# Reshaping a nanobody interface on an HAD domain-containing protein

The target is an HAD domain-containing protein from Agromyces, and the sequence shown may be only one domain of it.

Target sequence: MKLTRILLDIDGTLTSPGAASVWGGELQKATIFVAPYSRADEARIIVEWSPRAIDAIRRIAVRPDVAVAWFSTWGAQAHSVFAPLVGLPEIRYAVLPPNDPLAQTAAWKYVAIADEIFRGSPPLIVIDDRLDDSVLAGIRARAREFGSRFHVVRPDPMVGITPGEVDRITAWVERD

Starting nanobody (VHH), numbered straight along the chain: EVQLVESGGGLVQAGGSLRLSCVASGITISRRVMAWYRQPPGNERDWVATIFRGLTLYADSVKGRFTVSRDNAKNTLYLQMNSLEPEDTATYYCWDKLSDIWGQGTLVTVSS

A model of the two together, with the target as the first chain:
């Protein structure tokens, strides 16, 4: 069975303040502590999400024809903190962000996308609110050259992923 | 180290029932997307069923006849197979999606 690969961001996709406006219901929220190596310097952040949006992602993630990977500056904490917090299954990382904050520009995501396209013909869907149009045009041209199907969903970061965007992802998965 | 061990296969008459088990170690199955696949003789592996928490999915060919379930306390995945048909004859594998680790398989033979 072919697997559609999905690279999934967190901030501005799954954690957006306006998500209830498109999903209805109430947001859930939690305070979490994002620790470096020392508890003395732990950062306290508030995470908000729509349970309905998460349920839609969960239904995609369990599909036998889909492989989801984290594609987020959350790094390893996408797996160890965010996924269990919101009730998503354990999901691998596509690539960990660089440790150096100066290296955590959008460029590392573009390299990771290019590598995924270079590796194979299975469809690739990237869900990320912060991809540059000019770089995407180059990536799409490369995908076309290699015969790779490449799709991008760019949620509005104030709203996050929408039901319509989820429906489109599902349609792409089912077409292939 | 992830390890999956299937059991419960055997010979059964058409129309009969069989329950397969998959005991997992090195993972907590309640946190994973787990699946059953089957490989008919001389064919590729086919997806059968997937489970994560209360969410289950089934291949059309087994829907209504097979039920996937789990016992989190025993870290064990189950496949209840009812109304078996000769076309269900295959080696059945359990699979942990995250690690891409398979069990050794258990053979089910359905006689007509």
């Amino acid at each position: 069975m072919k697997l559609t690969r999905i690279l999934l961001d967190i901030d501005g996709t799954l954690t957006s303040p306006g998500a209830a406006s498109v999903w209805g219901g109430e947001l859930q929220k939690a305070t979490i502590f994002v620790a470096p190596y020392s508890r003395a310097d732990e950062a306290r952040i508030i995470v908000e999400w729509s349970p309905r949006a998460i349920d839609a992602i969960r239904r995609i993630a369990v599909r036998p024809d889909v492989a989801v990977a984290w594609f987020s500056t959350w790094g390893a904490q996408a797996h160890s903190v965010f996924a269990p917090l919101v009730g998503l299954p354990e999901i691998r990382y596509a690539v960990l962000p660089p440790n150096d904050p100066l290296a955590q520009t959008a460029a590392w995501k573009y390299v990771a996308i290019a590598d995924e396209i270079f590796r194979g013909s299975p469809p690739l869907i990237v869900i990320d609110d912060r991809l540059d149009d000019s770089v995407l045009a180059g990536i799409r041209a490369r995908a076309r050259e290699f015969g790779s199907r490449f799709h991008v969903v760019r949620p509005d970061p104030m709203v996050g992923i929408t039901p319509g965007e989820v429906d489109r992802i599902t349609a792409w998965v089912e077409r292939d | 180290e992830v390890q999956l061990v299937e059991s419960g296969g055997g010979l059964v008459q058409a129309g009969g029932s069989l329950r397969l088990s998959c005991v997992a170690s090195g993972i907590t199955i309640s946190r994973r997307v787990m699946a059953w696949y089957r490989q008919p003789p001389g064919n590729e592996r086919d997806w059968v069923a997937t489970i994560f928490r209360g969410l289950t999915l089934y291949a059309d060919s087994v829907k209504g006849r097979f039920t996937v379930s789990r016992d989190n306390a025993k870290n064990t995945l189950y496949l209840q197979m009812n109304s078996l048909e000769p076309e269900d004859t295959a080696t059945y594998y359990c699979w942990d999606k995250l690690s891409d680790i398979w069990g050794q398989g258990t053979l089910v033979t359905v006689s007509s």

The structures here are modelled and nothing was measured: each effect on binding is a computed judgment, drawn from how a structure prediction model scored the interface.

## CDR1 and its partners in CDR2 and CDR3

Round 1 used the starting nanobody as its template and made two replacements, Arg31 to Lys in CDR1 and Leu57 to Gly in CDR2. The pair scored below the template, which stayed unchanged. In the model, Arg31 lay against the target's Glu90 and shared a backbone-to-backbone hydrogen bond with it, and Lys31 kept both contacts. Leu57 had rested on the target's Val62, whereas Gly57 made no lasting contact. Losing that greasy side chain may have contributed, but the two replacements were not separated.

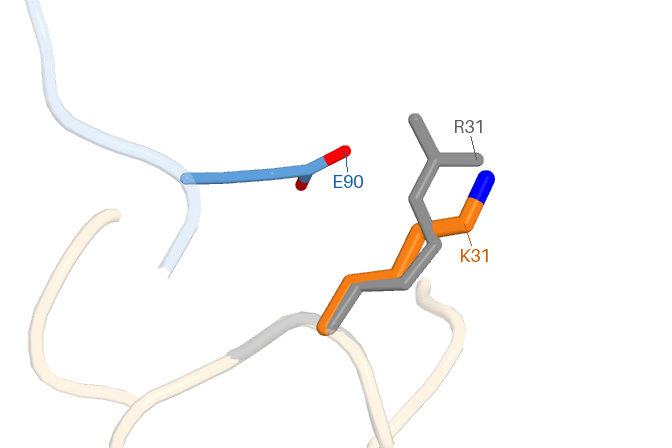
Arg31 to Lys beside the target's Glu90, with the old side chain in gray, the new one in orange and the target residue in blue. Only one of the repeated predictions is pictured each time, with dashes for its possible hydrogen bonds; a bond that most other predictions lack is treated as absent in the text.

Round 2 paired Arg31 to Leu with Leu98 to Ile, the latter in CDR3. This version scored far below the template, so neither replacement was kept. Leu98 had packed against the target's Glu90, Ile91 and Arg92. With both changes present, the model could not place the nanobody with confidence, so the new contacts cannot be read. Leu31 has no positive charge to offer near Glu90, a plausible part of the problem, though Ile98 could also have contributed.

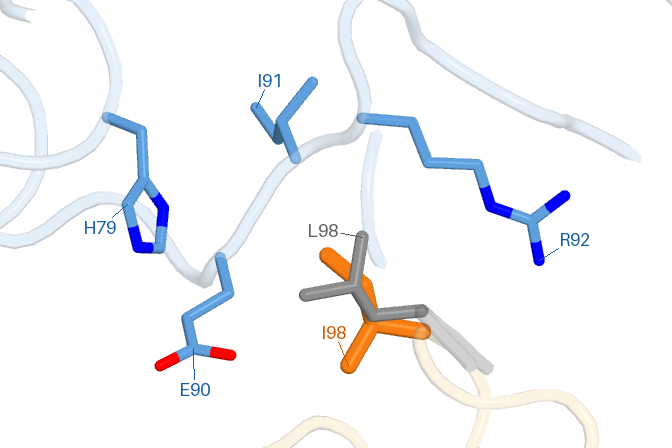
Leu98 to Ile near the target's His79, Glu90, Ile91 and Arg92.

Round 3 tried Phe52 to Glu and Leu57 to Gly, both in CDR2. The result scored level with the template, which was left as it was. Phe52 had packed on the target's Arg58, Val62, Leu88 and Pro89. Glu52 still touched Val62 and Pro89, formed a salt bridge with Arg58 and made a hydrogen bond to Arg58 through its own backbone. Gly57 again lacked a lasting contact. The new charge pairing may have offset the lost greasy packing.

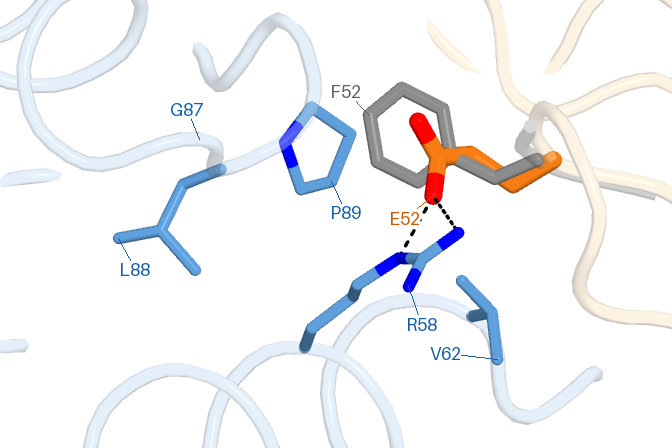
Phe52 to Glu among the target's Arg58, Val62, Gly87, Leu88 and Pro89.

## Arg32 and Val33 in CDR1

Round 4 made one replacement, Arg32 to Met, and scored below the template, so arginine remained. Arg32 had packed against the target's Glu90 and formed a salt bridge with it. The methionine version had no reliable modelled placement, which leaves its contacts unknown. Methionine is uncharged and cannot form that salt bridge, a likely reason for the drop.

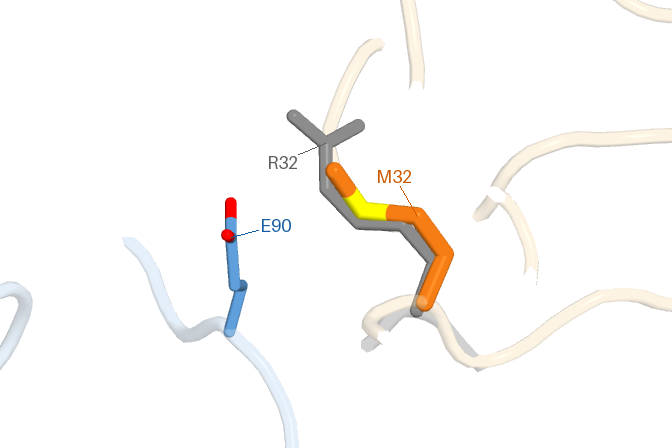
Arg32 to Met beside the target's Glu90.

Round 5 returned to the same position with Arg32 to His and added Leu57 to Asn in CDR2. Together they scored far below the template and were set aside. The model again found no dependable placement. Histidine is shorter than arginine and only partly charged near neutral pH, so it may have paired poorly with the target's Glu90. Asn57 also put a polar group where Leu57 had met the target's Val62, and the round could not divide the blame.

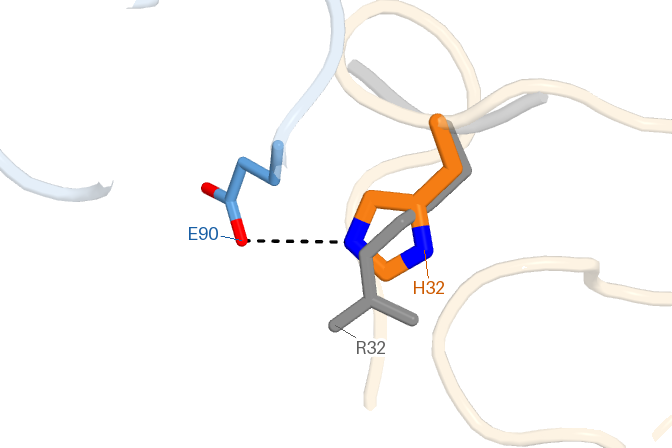
Arg32 to His beside the target's Glu90.

Round 6 changed Val33 to Phe, also in CDR1. It scored far below the template, and valine stayed. Val33 had sat against the target's Val62 and Pro89. No trustworthy arrangement emerged for Phe33, so its effect on those contacts could not be seen. Phenylalanine is much larger than valine, and the space there may have been too small for it.

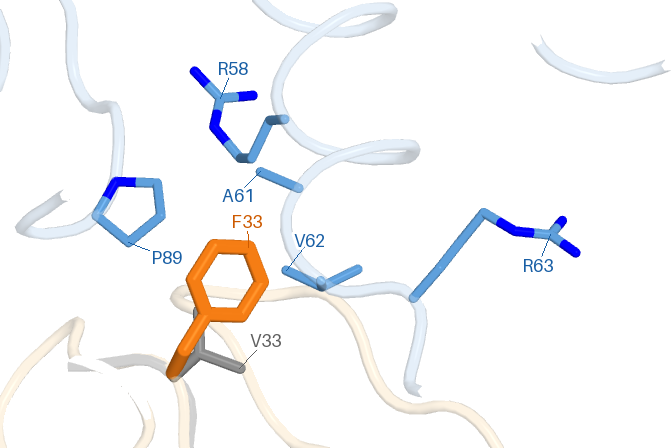
Val33 to Phe, laid onto the earlier design's pose, near the target's Arg58, Ala61, Val62, Arg63 and Pro89.

## CDR2 against the target's Arg58 to Val62 stretch

Round 7 combined Arg31 to Asp in CDR1 with Phe52 to Glu in CDR2. The pair scored far below the template, and neither replacement went forward. The model offered no confident placement to inspect. Asp31 would have put a negative charge near the target's Glu90, also negative, so repulsion is a reasonable suspicion. Glu52 had scored level in Round 3, but beside a different partner, so its share here remained open.

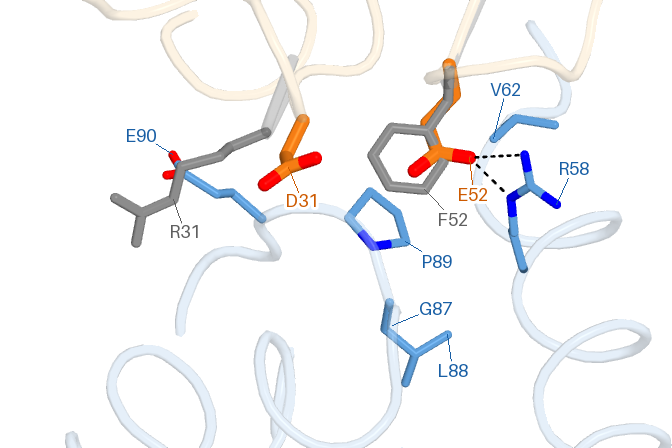
Phe52 to Glu and Arg31 to Asp near the target's Arg58, Val62, Gly87, Leu88, Pro89 and Glu90.

Round 8 replaced Leu55 in CDR2 with Met, and the result scored below the template, which kept its leucine. Both side chains packed on the same three target residues, Arg58, Arg59 and Val62. The listed contacts therefore do not explain the drop.

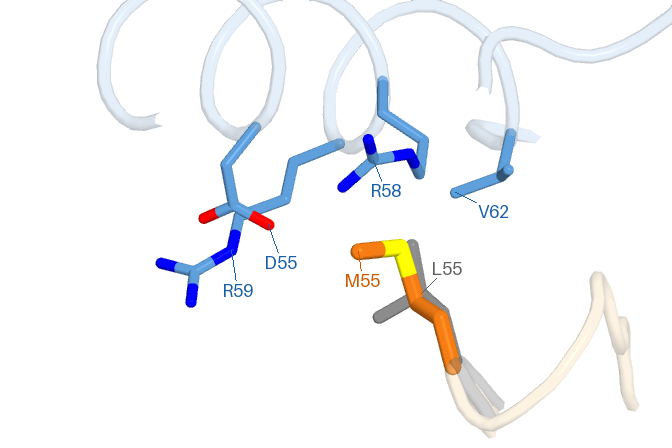
Leu55 to Met near the target's Asp55, Arg58, Arg59 and Val62.

Round 9 took Phe52 to Tyr, a replacement that adds only a hydroxyl group to the ring. It scored far below the template, so phenylalanine was retained. Phe52's original contacts were with the target's Arg58, Val62, Leu88 and Pro89, but the tyrosine version yielded no reliable placement for comparison. The extra polar group may have suited this largely greasy contact poorly.

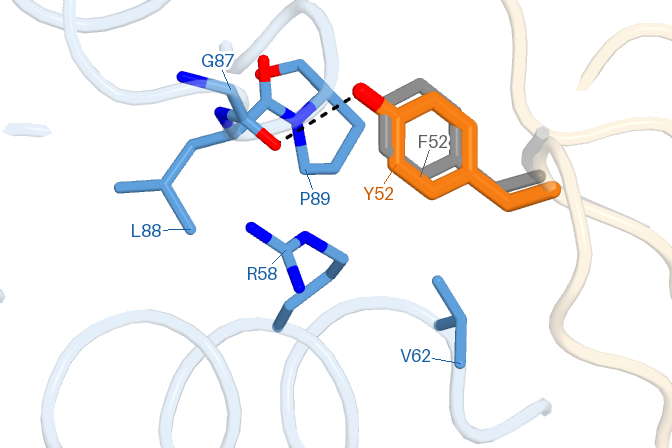
Phe52 to Tyr among the target's Arg58, Val62, Gly87, Leu88 and Pro89.

## CDR2 and CDR3 side by side

Round 10 joined Leu55 to Ile in CDR2 with Leu98 to Phe in CDR3. This design scored above the template and became the new one, carrying both replacements forward. Ile55 still packed on the target's Arg58 and Arg59 but no longer on Val62. Phe98 kept Leu98's contacts with Glu90, Ile91 and Arg92, reached His79 as well, and gained a hydrogen bond from its backbone to Arg92. The larger aromatic side chain may have helped by covering more surface, but the pair was never split, so the gain belongs to both.

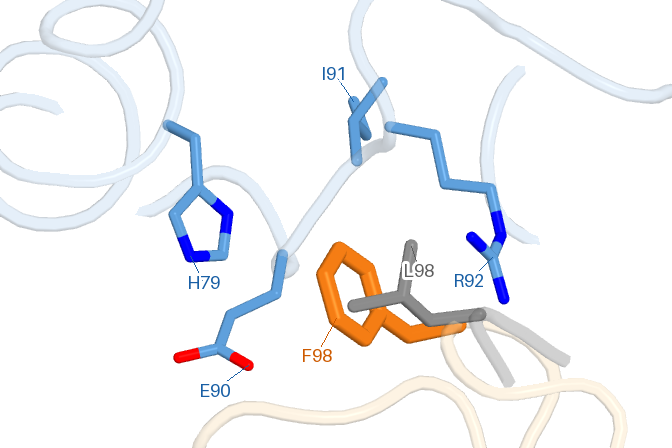
Leu98 to Phe near the target's His79, Glu90, Ile91 and Arg92.

Round 11 tested Phe52 to Tyr again, now in the updated template. It scored below that template, and Phe52 stayed. This time there was a pose to read: Tyr52 still packed on the target's Arg58, Val62 and Pro89, but contact with Leu88 was gone and no polar contact appeared in exchange. A hydroxyl without a visible partner could account for the lower score.

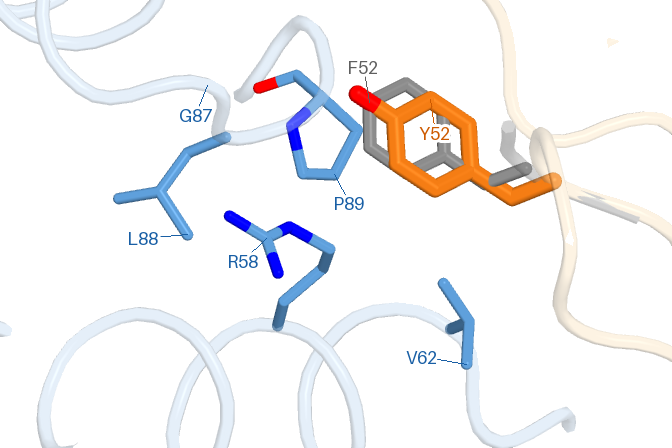
Phe52 to Tyr, in the updated template, among the target's Arg58, Val62, Gly87, Leu88 and Pro89.

Round 12 changed Phe98 to Met. The two versions scored about the same, so the template kept phenylalanine. Met98 still packed on the target's His79, Glu90 and Ile91, while the packing and backbone hydrogen bond with Arg92 disappeared. Methionine is also large and greasy, which may be why it served nearly as well in the prediction.

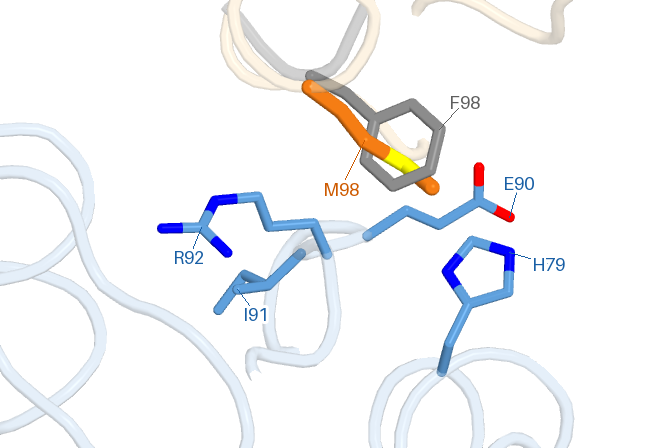
Phe98 to Met near the target's His79, Glu90, Ile91 and Arg92.

## CDR3 and the loops beside it

Round 13 paired Arg31 to Tyr in CDR1 with Lys97 to Trp in CDR3. The design scored far below the template, and both replacements were dropped. In this template, Arg31 also formed a salt bridge with the target's Glu90, while the Lys97 side chain hydrogen-bonded to the backbone of the target's Ala61, Arg63 and Val66. No dependable placement was found for the altered pair. Both replacements removed a positive charge, which may have mattered, but their separate effects are unknown.

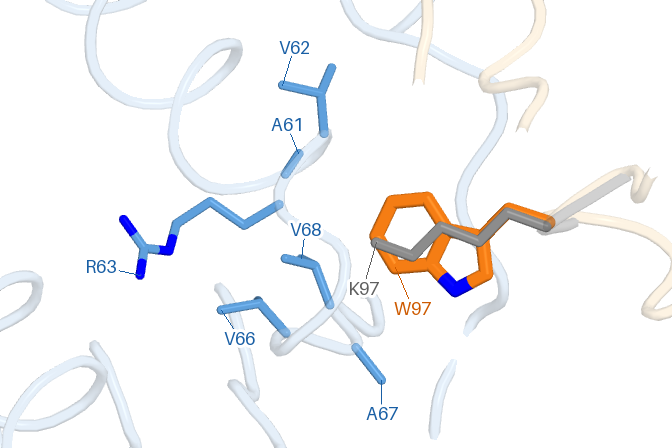
Lys97 to Trp, laid onto the earlier design's pose, near the target's Ala61, Val62, Arg63, Val66, Ala67 and Val68.

Round 14 put together Arg31 to Gln in CDR1 and Ile55 to Gly in CDR2. It scored far below the template, which again stood. Ile55 had packed on the target's Arg58 and Arg59, and glycine has no side chain with which to do so. Glutamine, being neutral, could not form Arg31's salt bridge with Glu90. Either loss might have contributed, and the model gave no settled placement that could show more.

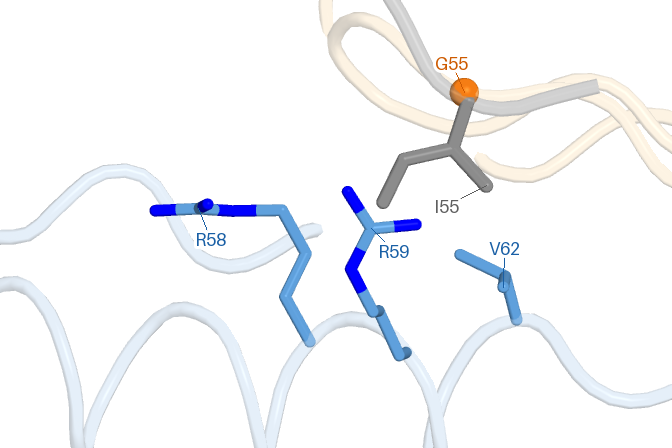
Ile55 to Gly, laid onto the earlier design's pose, near the target's Arg58, Arg59 and Val62.

Round 15 replaced Asp100 in CDR3 with Thr. The single change scored above the template and was carried forward. Asp100 had only grazed the target's Arg92, and Thr100 made no lasting contact at all. The contacts do not explain the gain, especially since aspartate and arginine carry opposite charges.

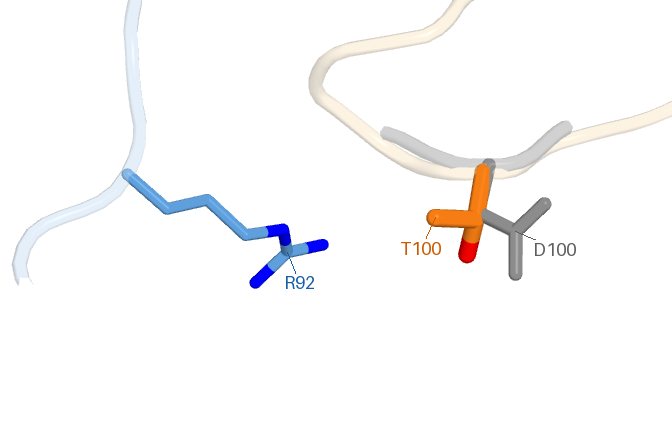
Asp100 to Thr near the target's Arg92.

Round 16 paired Ile55 to Leu, restoring the starting residue in CDR2, with Lys97 to Gln in CDR3. The combination scored far below the template, so Ile55 and Lys97 remained. The modelled placement was again unreliable. Glutamine can hydrogen-bond, but it is shorter than lysine and uncharged, so it may not have replaced Lys97's links to the target's backbone. Leu55 had been acceptable in the starting design, which casts more suspicion on Gln97 without proving it.

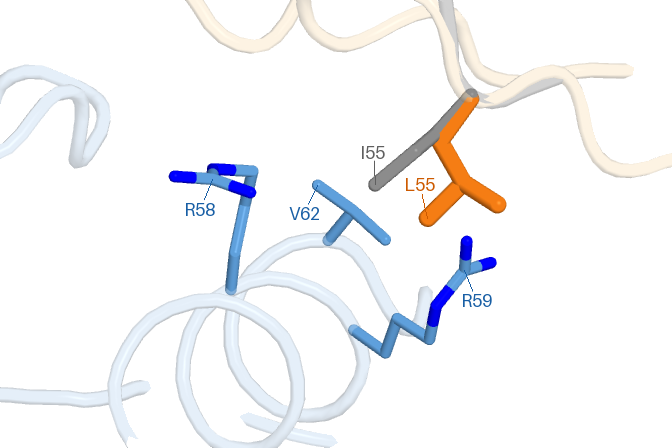
Ile55 to Leu, laid onto the earlier design's pose, near the target's Arg58, Arg59 and Val62.

The design from Round 15 was the overall best. It carried Ile55, Phe98 and Thr100, and scored far above the starting nanobody, with moderate confidence in its modelled interface.

Best design: EVQLVESGGGLVQAGGSLRLSCVASGITISRRVMAWYRQPPGNERDWVATIFRGITLYADSVKGRFTVSRDNAKNTLYLQMNSLEPEDTATYYCWDKFSTIWGQGTLVTVSS

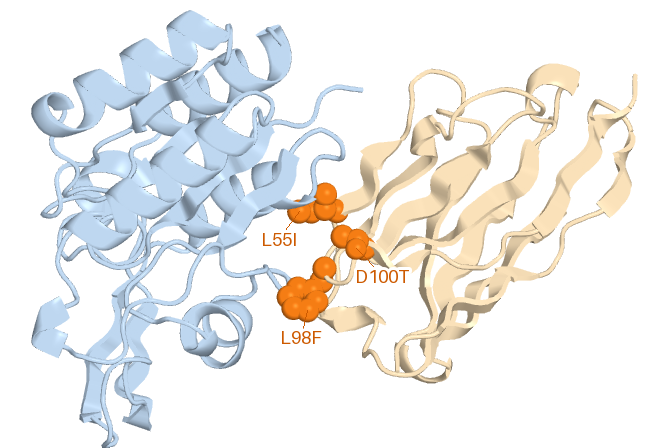
The whole final complex, with the target in pale blue, the binder in pale orange and the side chains that differ from the start as orange spheres.

## What this target wants from a binder

The predictions favored positive charge in CDR1 facing the target's Glu90. Arg32 had the clearer support, since methionine alone scored lower. Every replacement of Arg31 also scored lower, but always alongside another change. Acidic or neutral side chains at these positions looked risky.

Between them, the predictions favored a compact, greasy residue at position 33, where phenylalanine fared badly. Phe52 suited the neighboring patch formed by the target's Arg58, Val62, Leu88 and Pro89. Tyrosine scored lower there in two templates, while glutamate held level in one pairing and failed in another.

At position 55, a greasy side chain seemed useful against the target's Arg58 and Arg59. Isoleucine was part of an improved pair, and methionine scored below leucine. Position 57 was less certain: Leu57 touched the target's Val62, but glycine there accompanied both a level result and a lower one.

In CDR3, Lys97 appeared worth keeping for its hydrogen bonds to the target's backbone, although both attempts to replace it came with a second change. A large, greasy residue suited position 98, where phenylalanine and methionine scored alike. At position 100, threonine was favored over aspartate for reasons the contacts leave open.